The starting design is an 81-residue minibinder that sits against a bacterial integron gene cassette protein.

Target sequence: MRNLYTKSLEADIRQACNAAGASEPERNRDGILETTLADGETTVVIVPDEALRLVFKQDGKVTGTAALTGHMASPVMIALLLENANI

Starting binder sequence: MRRLRRLARRPARRAEELLRAYLARKHGLPPSSIVVDVEATATRDADGNLVFILRVRSRVRSSRRAVLEEHELTFTRPRPQ

Co-folded model of the target and the binder:
Amino acid sequence: MRNLYTKSLEADIRQACNAAGASEPERNRDGILETTLADGETTVVIVPDEALRLVFKQDGKVTGTAALTGHMASPVMIALLLENANI
Amino acid sequence: MRRLRRLARRPARRAEELLRAYLARKHGLPPSSIVVDVEATATRDADGNLVFILRVRSRVRSSRRAVLEEHELTFTRPRPQ
Repeated sequence: MRNLYTKSLEADIRQACNAAGASEPERNRDGILETTLADGETTVVIVPDEALRLVFKQDGKVTGTAALTGHMASPVMIALLLENANI
Repeated sequence: MRRLRRLARRPARRAEELLRAYLARKHGLPPSSIVVDVEATATRDADGNLVFILRVRSRVRSSRRAVLEEHELTFTRPRPQ
């Protein structure tokens, strides 16, 4: 595997971003997908680790993280993570 | 600091409805046959960060317990930020 995401995981991430009202995810220079939440203030770094891990940032500062265990997260579970970034 | 948004509870219920529909389609079942159980826990880690854990179990409503999927969502917030 040459990229950081399987095709199905990337499709799930894109579908989840759309469902959550976040921007279309774009790869940063390290190949990691990033999106901006509907609030326009929170960026999310979506790390493909042994668990899917999200890093939430505002003004360049980490405001929280989230993780989804189970590896093959559904788009709905990823959207749930995105929608609850600011609890 | 902004108050917790009570409207955020509505997206959580919406997420459960969407999950039921998604799983029904994925597994070839009627959406009404799927039960989603959510267990929420709040705790602190060793560094004092607030950790919210949601355990989501999706199962078939029949008299036999048939688990379809299990997920664990963990949210970590630094406390005095």

The binder's third strand pairs with the target's strand around Thr65 to Thr69, while its first helix lies against the target helix bearing Val76, Met77, Leu80 and Glu83. All structures and effects described here come from computational prediction rather than measurement. Each step is compared with the reference, the best design so far.

What happens with L18Y/L19P/L73I, when binder Leu18 touches the target's Val76, Leu19 touches Val76 and Met77, and Leu73 meets Leu68, Leu80 and Leu81? Predicted affinity falls, and the binder cannot be placed reliably. Proline may disrupt the helix, but the three changes cannot be separated.

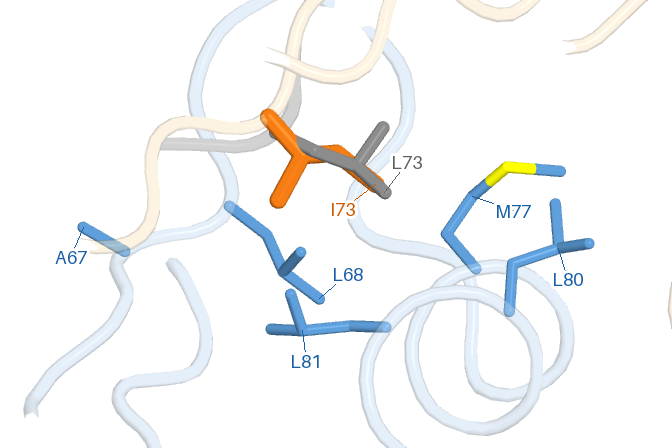
L73I is shown near target Leu68, Leu80 and Leu81, with the old side chain gray, the new one orange and target residues blue. Each close-up shows one of several predicted models, with close polar atoms joined by dashes; a bond that most other predictions lack is treated as absent in the text.

How does Y22E fare, replacing a binder ring that rests on the target's Ser74, Pro75 and Val76? Predicted affinity is about the same. Glu22 only grazes Val76, and the binder shifts, losing some contacts and gaining others, which may offset the missing ring. The reference stays.

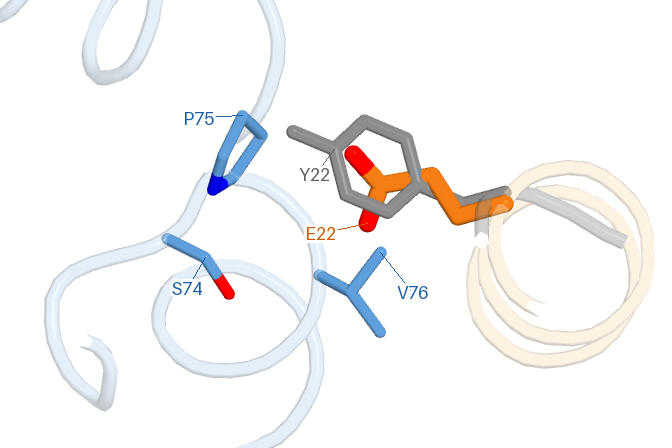
Y22E is shown beside target Ser74, Pro75 and Val76.

What about P11L, at a position in the binder's helix with no stable target contact? The modelled interface improves greatly, and this design becomes the reference. Leu11 reaches the target's Asn84, while binder Arg14 and Leu18 gain contact with Leu80. Leucine offers more nonpolar surface and restores the backbone NH that proline lacks, so it probably both extends the interface and steadies the helix.

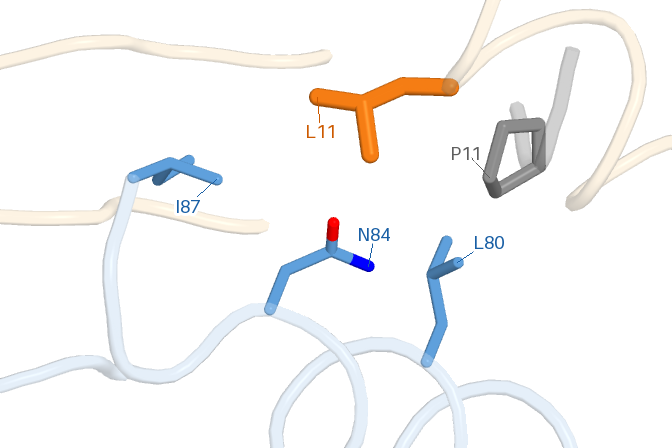
P11L is shown near target Leu80, Asn84 and Ile87, with the old binder laid onto the new pose.

Binder Phe75 touches the target's Leu81, Asn84 and Ile87, Arg77 hydrogen bonds to the backbone of Thr65, Asn84, Ala85 and Ile87, and Pro78 rests on Thr63. What does F75W/R77I/P78K do? Predicted affinity is much lower. Trp75 adds Ala66 and Ala85, and Lys78 makes a backbone hydrogen bond with Thr63, but Ile77 loses the arginine's bonds. That loss may contribute, as may crowding by tryptophan.

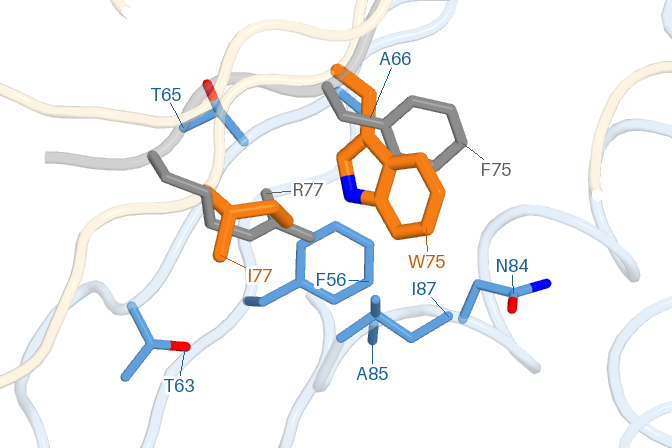
F75W and R77I are shown among target Phe56, Thr65, Ala66, Asn84 and Ile87.

Where does L18R/L68R/E72Q lead, given that binder Leu18 covers the target's Val76 and Leu80, binder Leu68 brushes target His71, and Glu72 pairs with the backbone of Thr69? The modelled interaction gets weaker. Gln72 keeps the pairing and Arg68 finds no lasting partner. Arg18 forms a salt bridge with the target's Glu83, but binder Arg14 loses its own, so nonpolar contact may have been given up for no net gain.

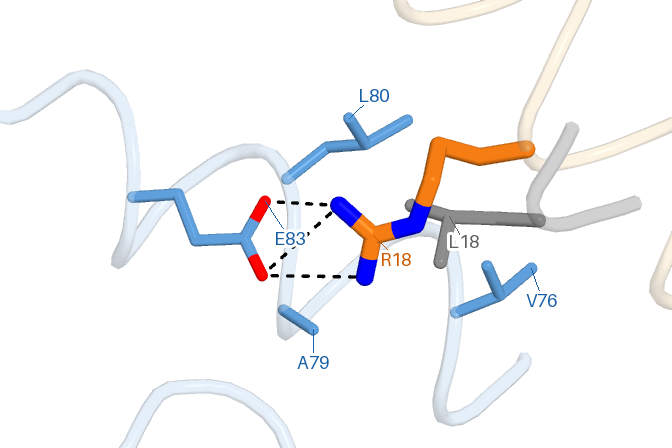
L18R is shown near target Val76, Leu80 and Glu83.

What follows from L73I/T74V/T76I in the binder's third strand, where Leu73 contacts the target's Leu68, Met77, Leu80 and Leu81, and the threonines pair with Ala67 and Thr65? The modelled interface deteriorates. The backbone bonds survive, but Ile73 reaches only Leu68 and Leu81. Its different branching may fit less well, although no change is tested alone here.

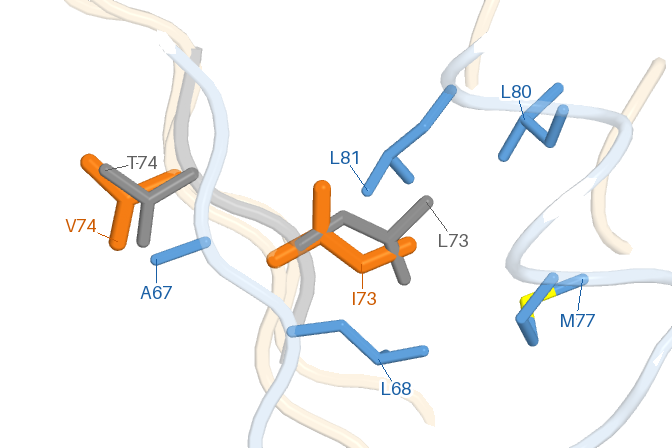
L73I and T74V are shown against target Ala67, Leu68, Met77, Leu80 and Leu81.

And what of E72H/T74V/P78Y, with binder Glu72 and Thr74 bonded to the backbone of the target's Thr69 and Ala67, and Pro78 touching Thr63? Predicted affinity rises, and all three changes enter the reference. His72 and Val74 preserve the pairing. Tyr78 spreads over Val62, Thr63 and Gly64 and makes a backbone hydrogen bond with Thr63, while binder Phe75 gains Phe56 and Ala66. Longer strand pairing is a plausible cause, though this step alone cannot assign credit.

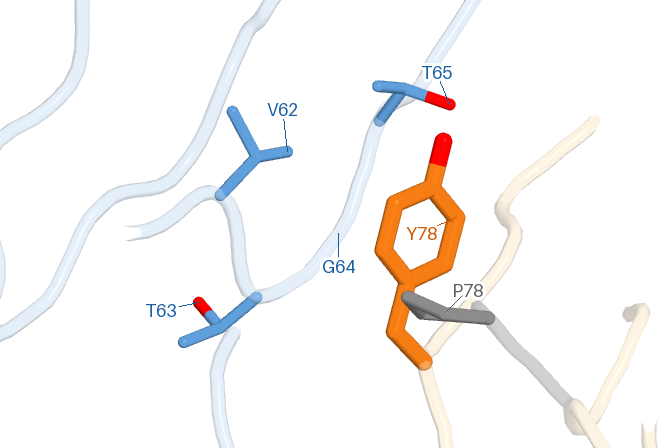
P78Y is shown alongside target Val62, Thr63, Gly64 and Thr65.

What does R77I do by itself, now that binder Arg77 lies against the target's Asn86 and hydrogen bonds to the backbone of Ile87? It is expected to reduce affinity. Ile77 touches Ile87 without that bond, and binder Phe75 loses contact with the same residue. The end of the target chain appears to suit a long hydrogen bond donor better than a hydrocarbon side chain.

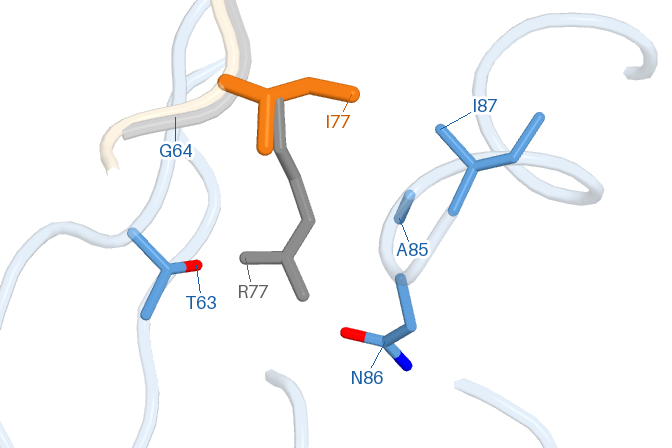
R77I is shown near target Ala85, Asn86 and Ile87.

How is V56P received in the binder's second strand, where valine only skims the target's Met77? Predicted affinity is essentially unchanged, and the change is not kept. Pro56 makes the same faint contact. Proline often disturbs strands, but this position seems to contribute little to the interface.

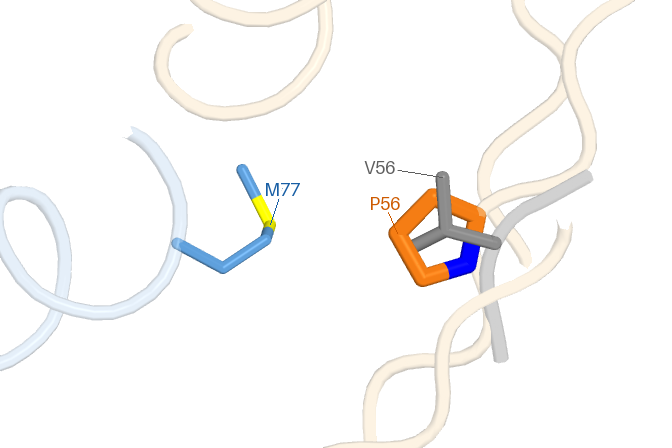
V56P is shown near target Met77.

What comes of L68I/E69D/V74A, when binder Leu68 lightly meets the target's His71, Glu69 rests against it, and Val74 pairs with Ala67? Predicted affinity is lower. Ile68 has no consistent contact, the shorter Asp69 only brushes target Met72, and Ala74 keeps the backbone pairing. Binder Arg77 also trades its bond to Ile87 for one to Asn86. Reduced reach and alanine's weaker preference for strands could both matter.

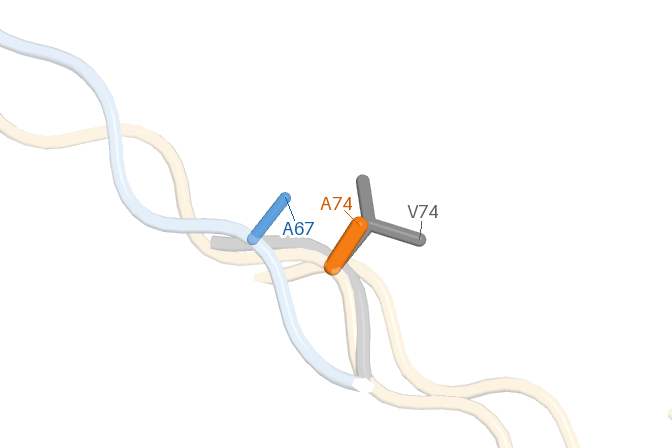
V74A is shown opposite target Ala67.

What happens when Y78P restores the original residue, replacing the binder tyrosine that covers the target's Val62, Thr63 and Gly64? The modelled interaction gets weaker. Pro78 touches only Thr63 and has no NH to donate to it, and binder Phe75 loses Phe56, Ala66 and Ala85. This isolates a benefit of Tyr78, probably through both its ring and its backbone bond.

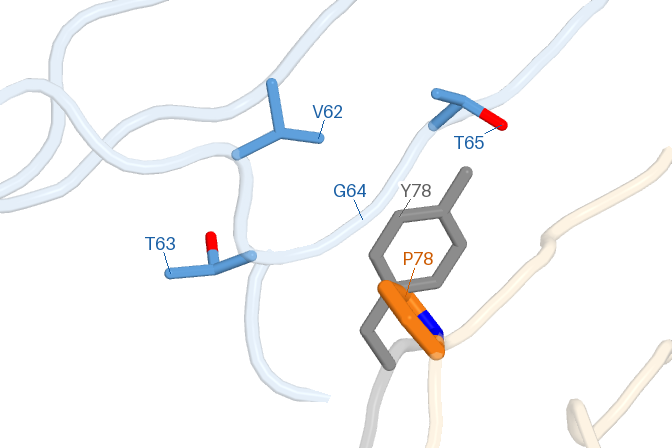
Y78P is shown alongside target Val62, Thr63 and Gly64.

How does L19M turn out, at the binder helix position that meets the target's Val76 and Met77? Predicted affinity holds about level, so the reference retains leucine. Met19 touches the same residues, suggesting that either nonpolar side chain can cover this patch.

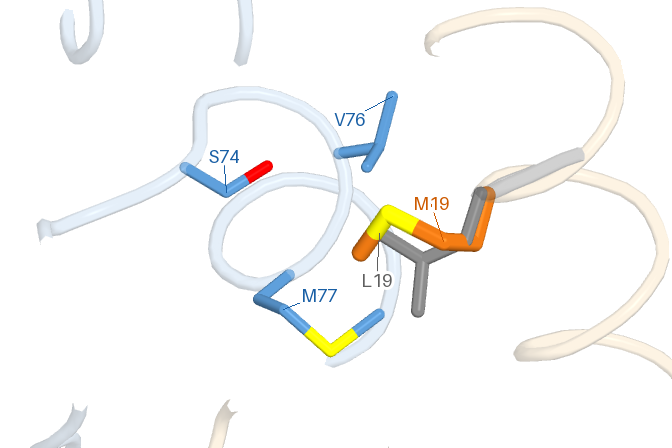
L19M is shown next to target Val76 and Met77.

Binder Tyr22 rests on the target's Pro75 and Val76, Ser58 has no regular partner, and Arg77 holds Asn86 and Ile87. What is the effect of Y22E/S58A/R77I? The modelled interface deteriorates. Glu22 keeps only Val76, Ala58 remains out of steady contact, and Ile77 again lacks the hydrogen bond. R77I is the likeliest cause, since it was unfavorable alone, whereas Y22E was neutral in an earlier reference.

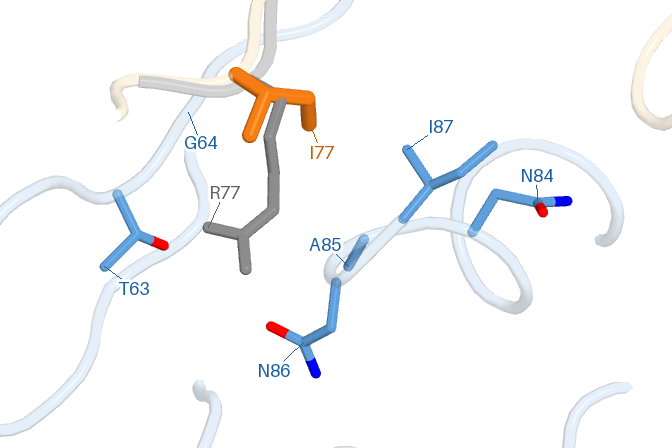
R77I is shown near target Asn84, Asn86 and Ile87.

What should be expected of L68A, when binder Leu68 makes only glancing contact with the target's His71? Predicted affinity falls. Ala68 has no stable target contact, and elsewhere binder Leu7 and Arg77 lose interactions with Ile87, as does Leu19 with Val76. The local contacts do not explain this; the leucine may support the binder's own fold.

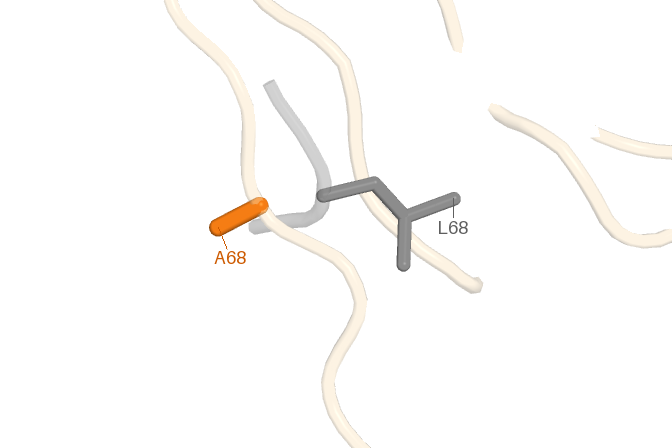
L68A is shown with no target residue close enough to be drawn.

What does R10Y/L73R/Y78I bring, with binder Arg10 against the target's Ile87, Leu73 against Leu68 and Leu81, and Tyr78 along Val62 to Gly64? Predicted affinity falls sharply, and the binder shifts. Tyr10 just reaches Asn84, Arg73 turns to Met72 and Met77 and bonds to the Met72 backbone, and Ile78 loses the pairing with Thr63. Putting a charge at a hydrophobic site is probably costly, but any of the three changes may contribute.

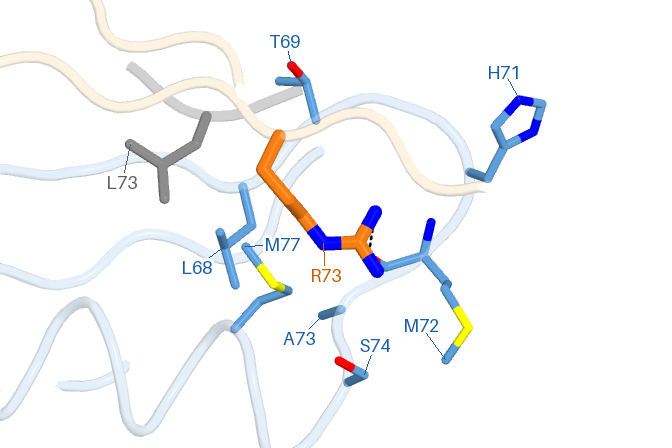
L73R is shown among target Leu68, Met72 and Met77.

How does L18I compare, exchanging the binder leucine on the target's Val76 and Leu80 for its isomer? It is expected to reduce affinity. Ile18 keeps both contacts and adds Met77, but binder Leu19 loses Val76, and Phe75 loses Phe56 and Ala85. Branching close to the backbone suits helices less well and may alter how the binder sits.

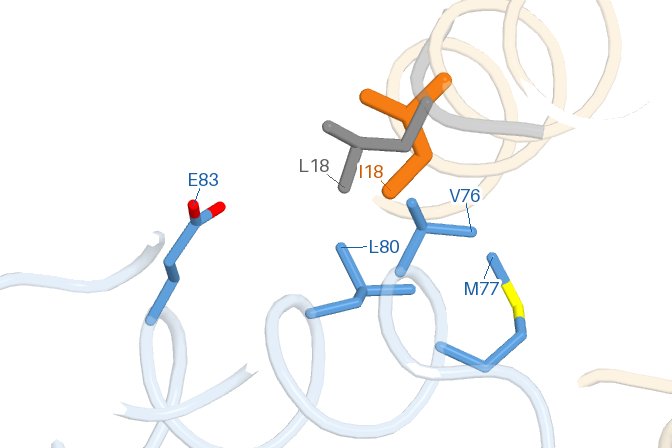
L18I is shown against target Val76, Met77 and Leu80.

The best design overall carries P11L/E72H/T74V/P78Y. Its interface is confidently modelled, and its predicted affinity is far higher than that of the start.

Final binder sequence: MRRLRRLARRLARRAEELLRAYLARKHGLPPSSIVVDVEATATRDADGNLVFILRVRSRVRSSRRAVLEEHHLVFTRYRPQ

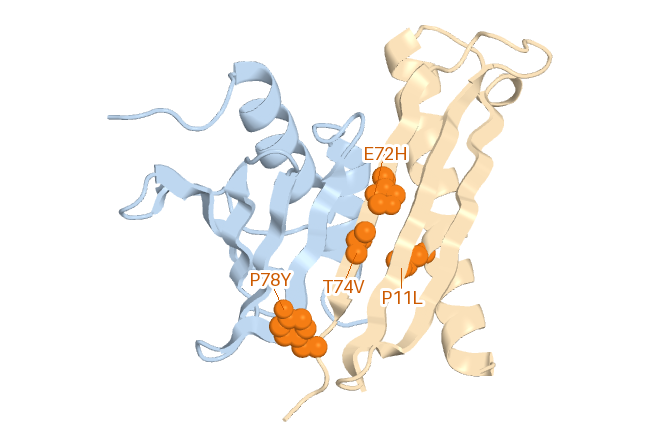
The whole final complex is shown with the target pale blue, the binder pale orange and the side chains that differ from the start as orange spheres.

The predictions favor a binder that pairs a strand with the target's Thr63 to His71 while covering the neighboring helix. On the binder's helix, they favor leucine at 11, against target Asn84 and Ile87, and at 18, against Val76 and Leu80. Position 19 accepts leucine or methionine, and Arg14 supplies the salt bridge to target Glu83.

Along the binder's strand, positions 72, 74 and 76 pair through their backbones. Leu73 and Phe75 fill the hydrophobic surface around target Leu81, and every design replacing them fares worse, though always with other changes present. The evidence is more direct for Arg77, a hydrogen bond donor to the target's chain end, and for Tyr78, whose ring and backbone engage Val62 to Gly64.

The predictions argue against proline at binder positions 11 and 78, isoleucine at 18 and 77, and alanine at 68 despite that position's minimal contact. Charged residues at the hydrophobic positions 18 and 73 also look unfavorable, with less certainty.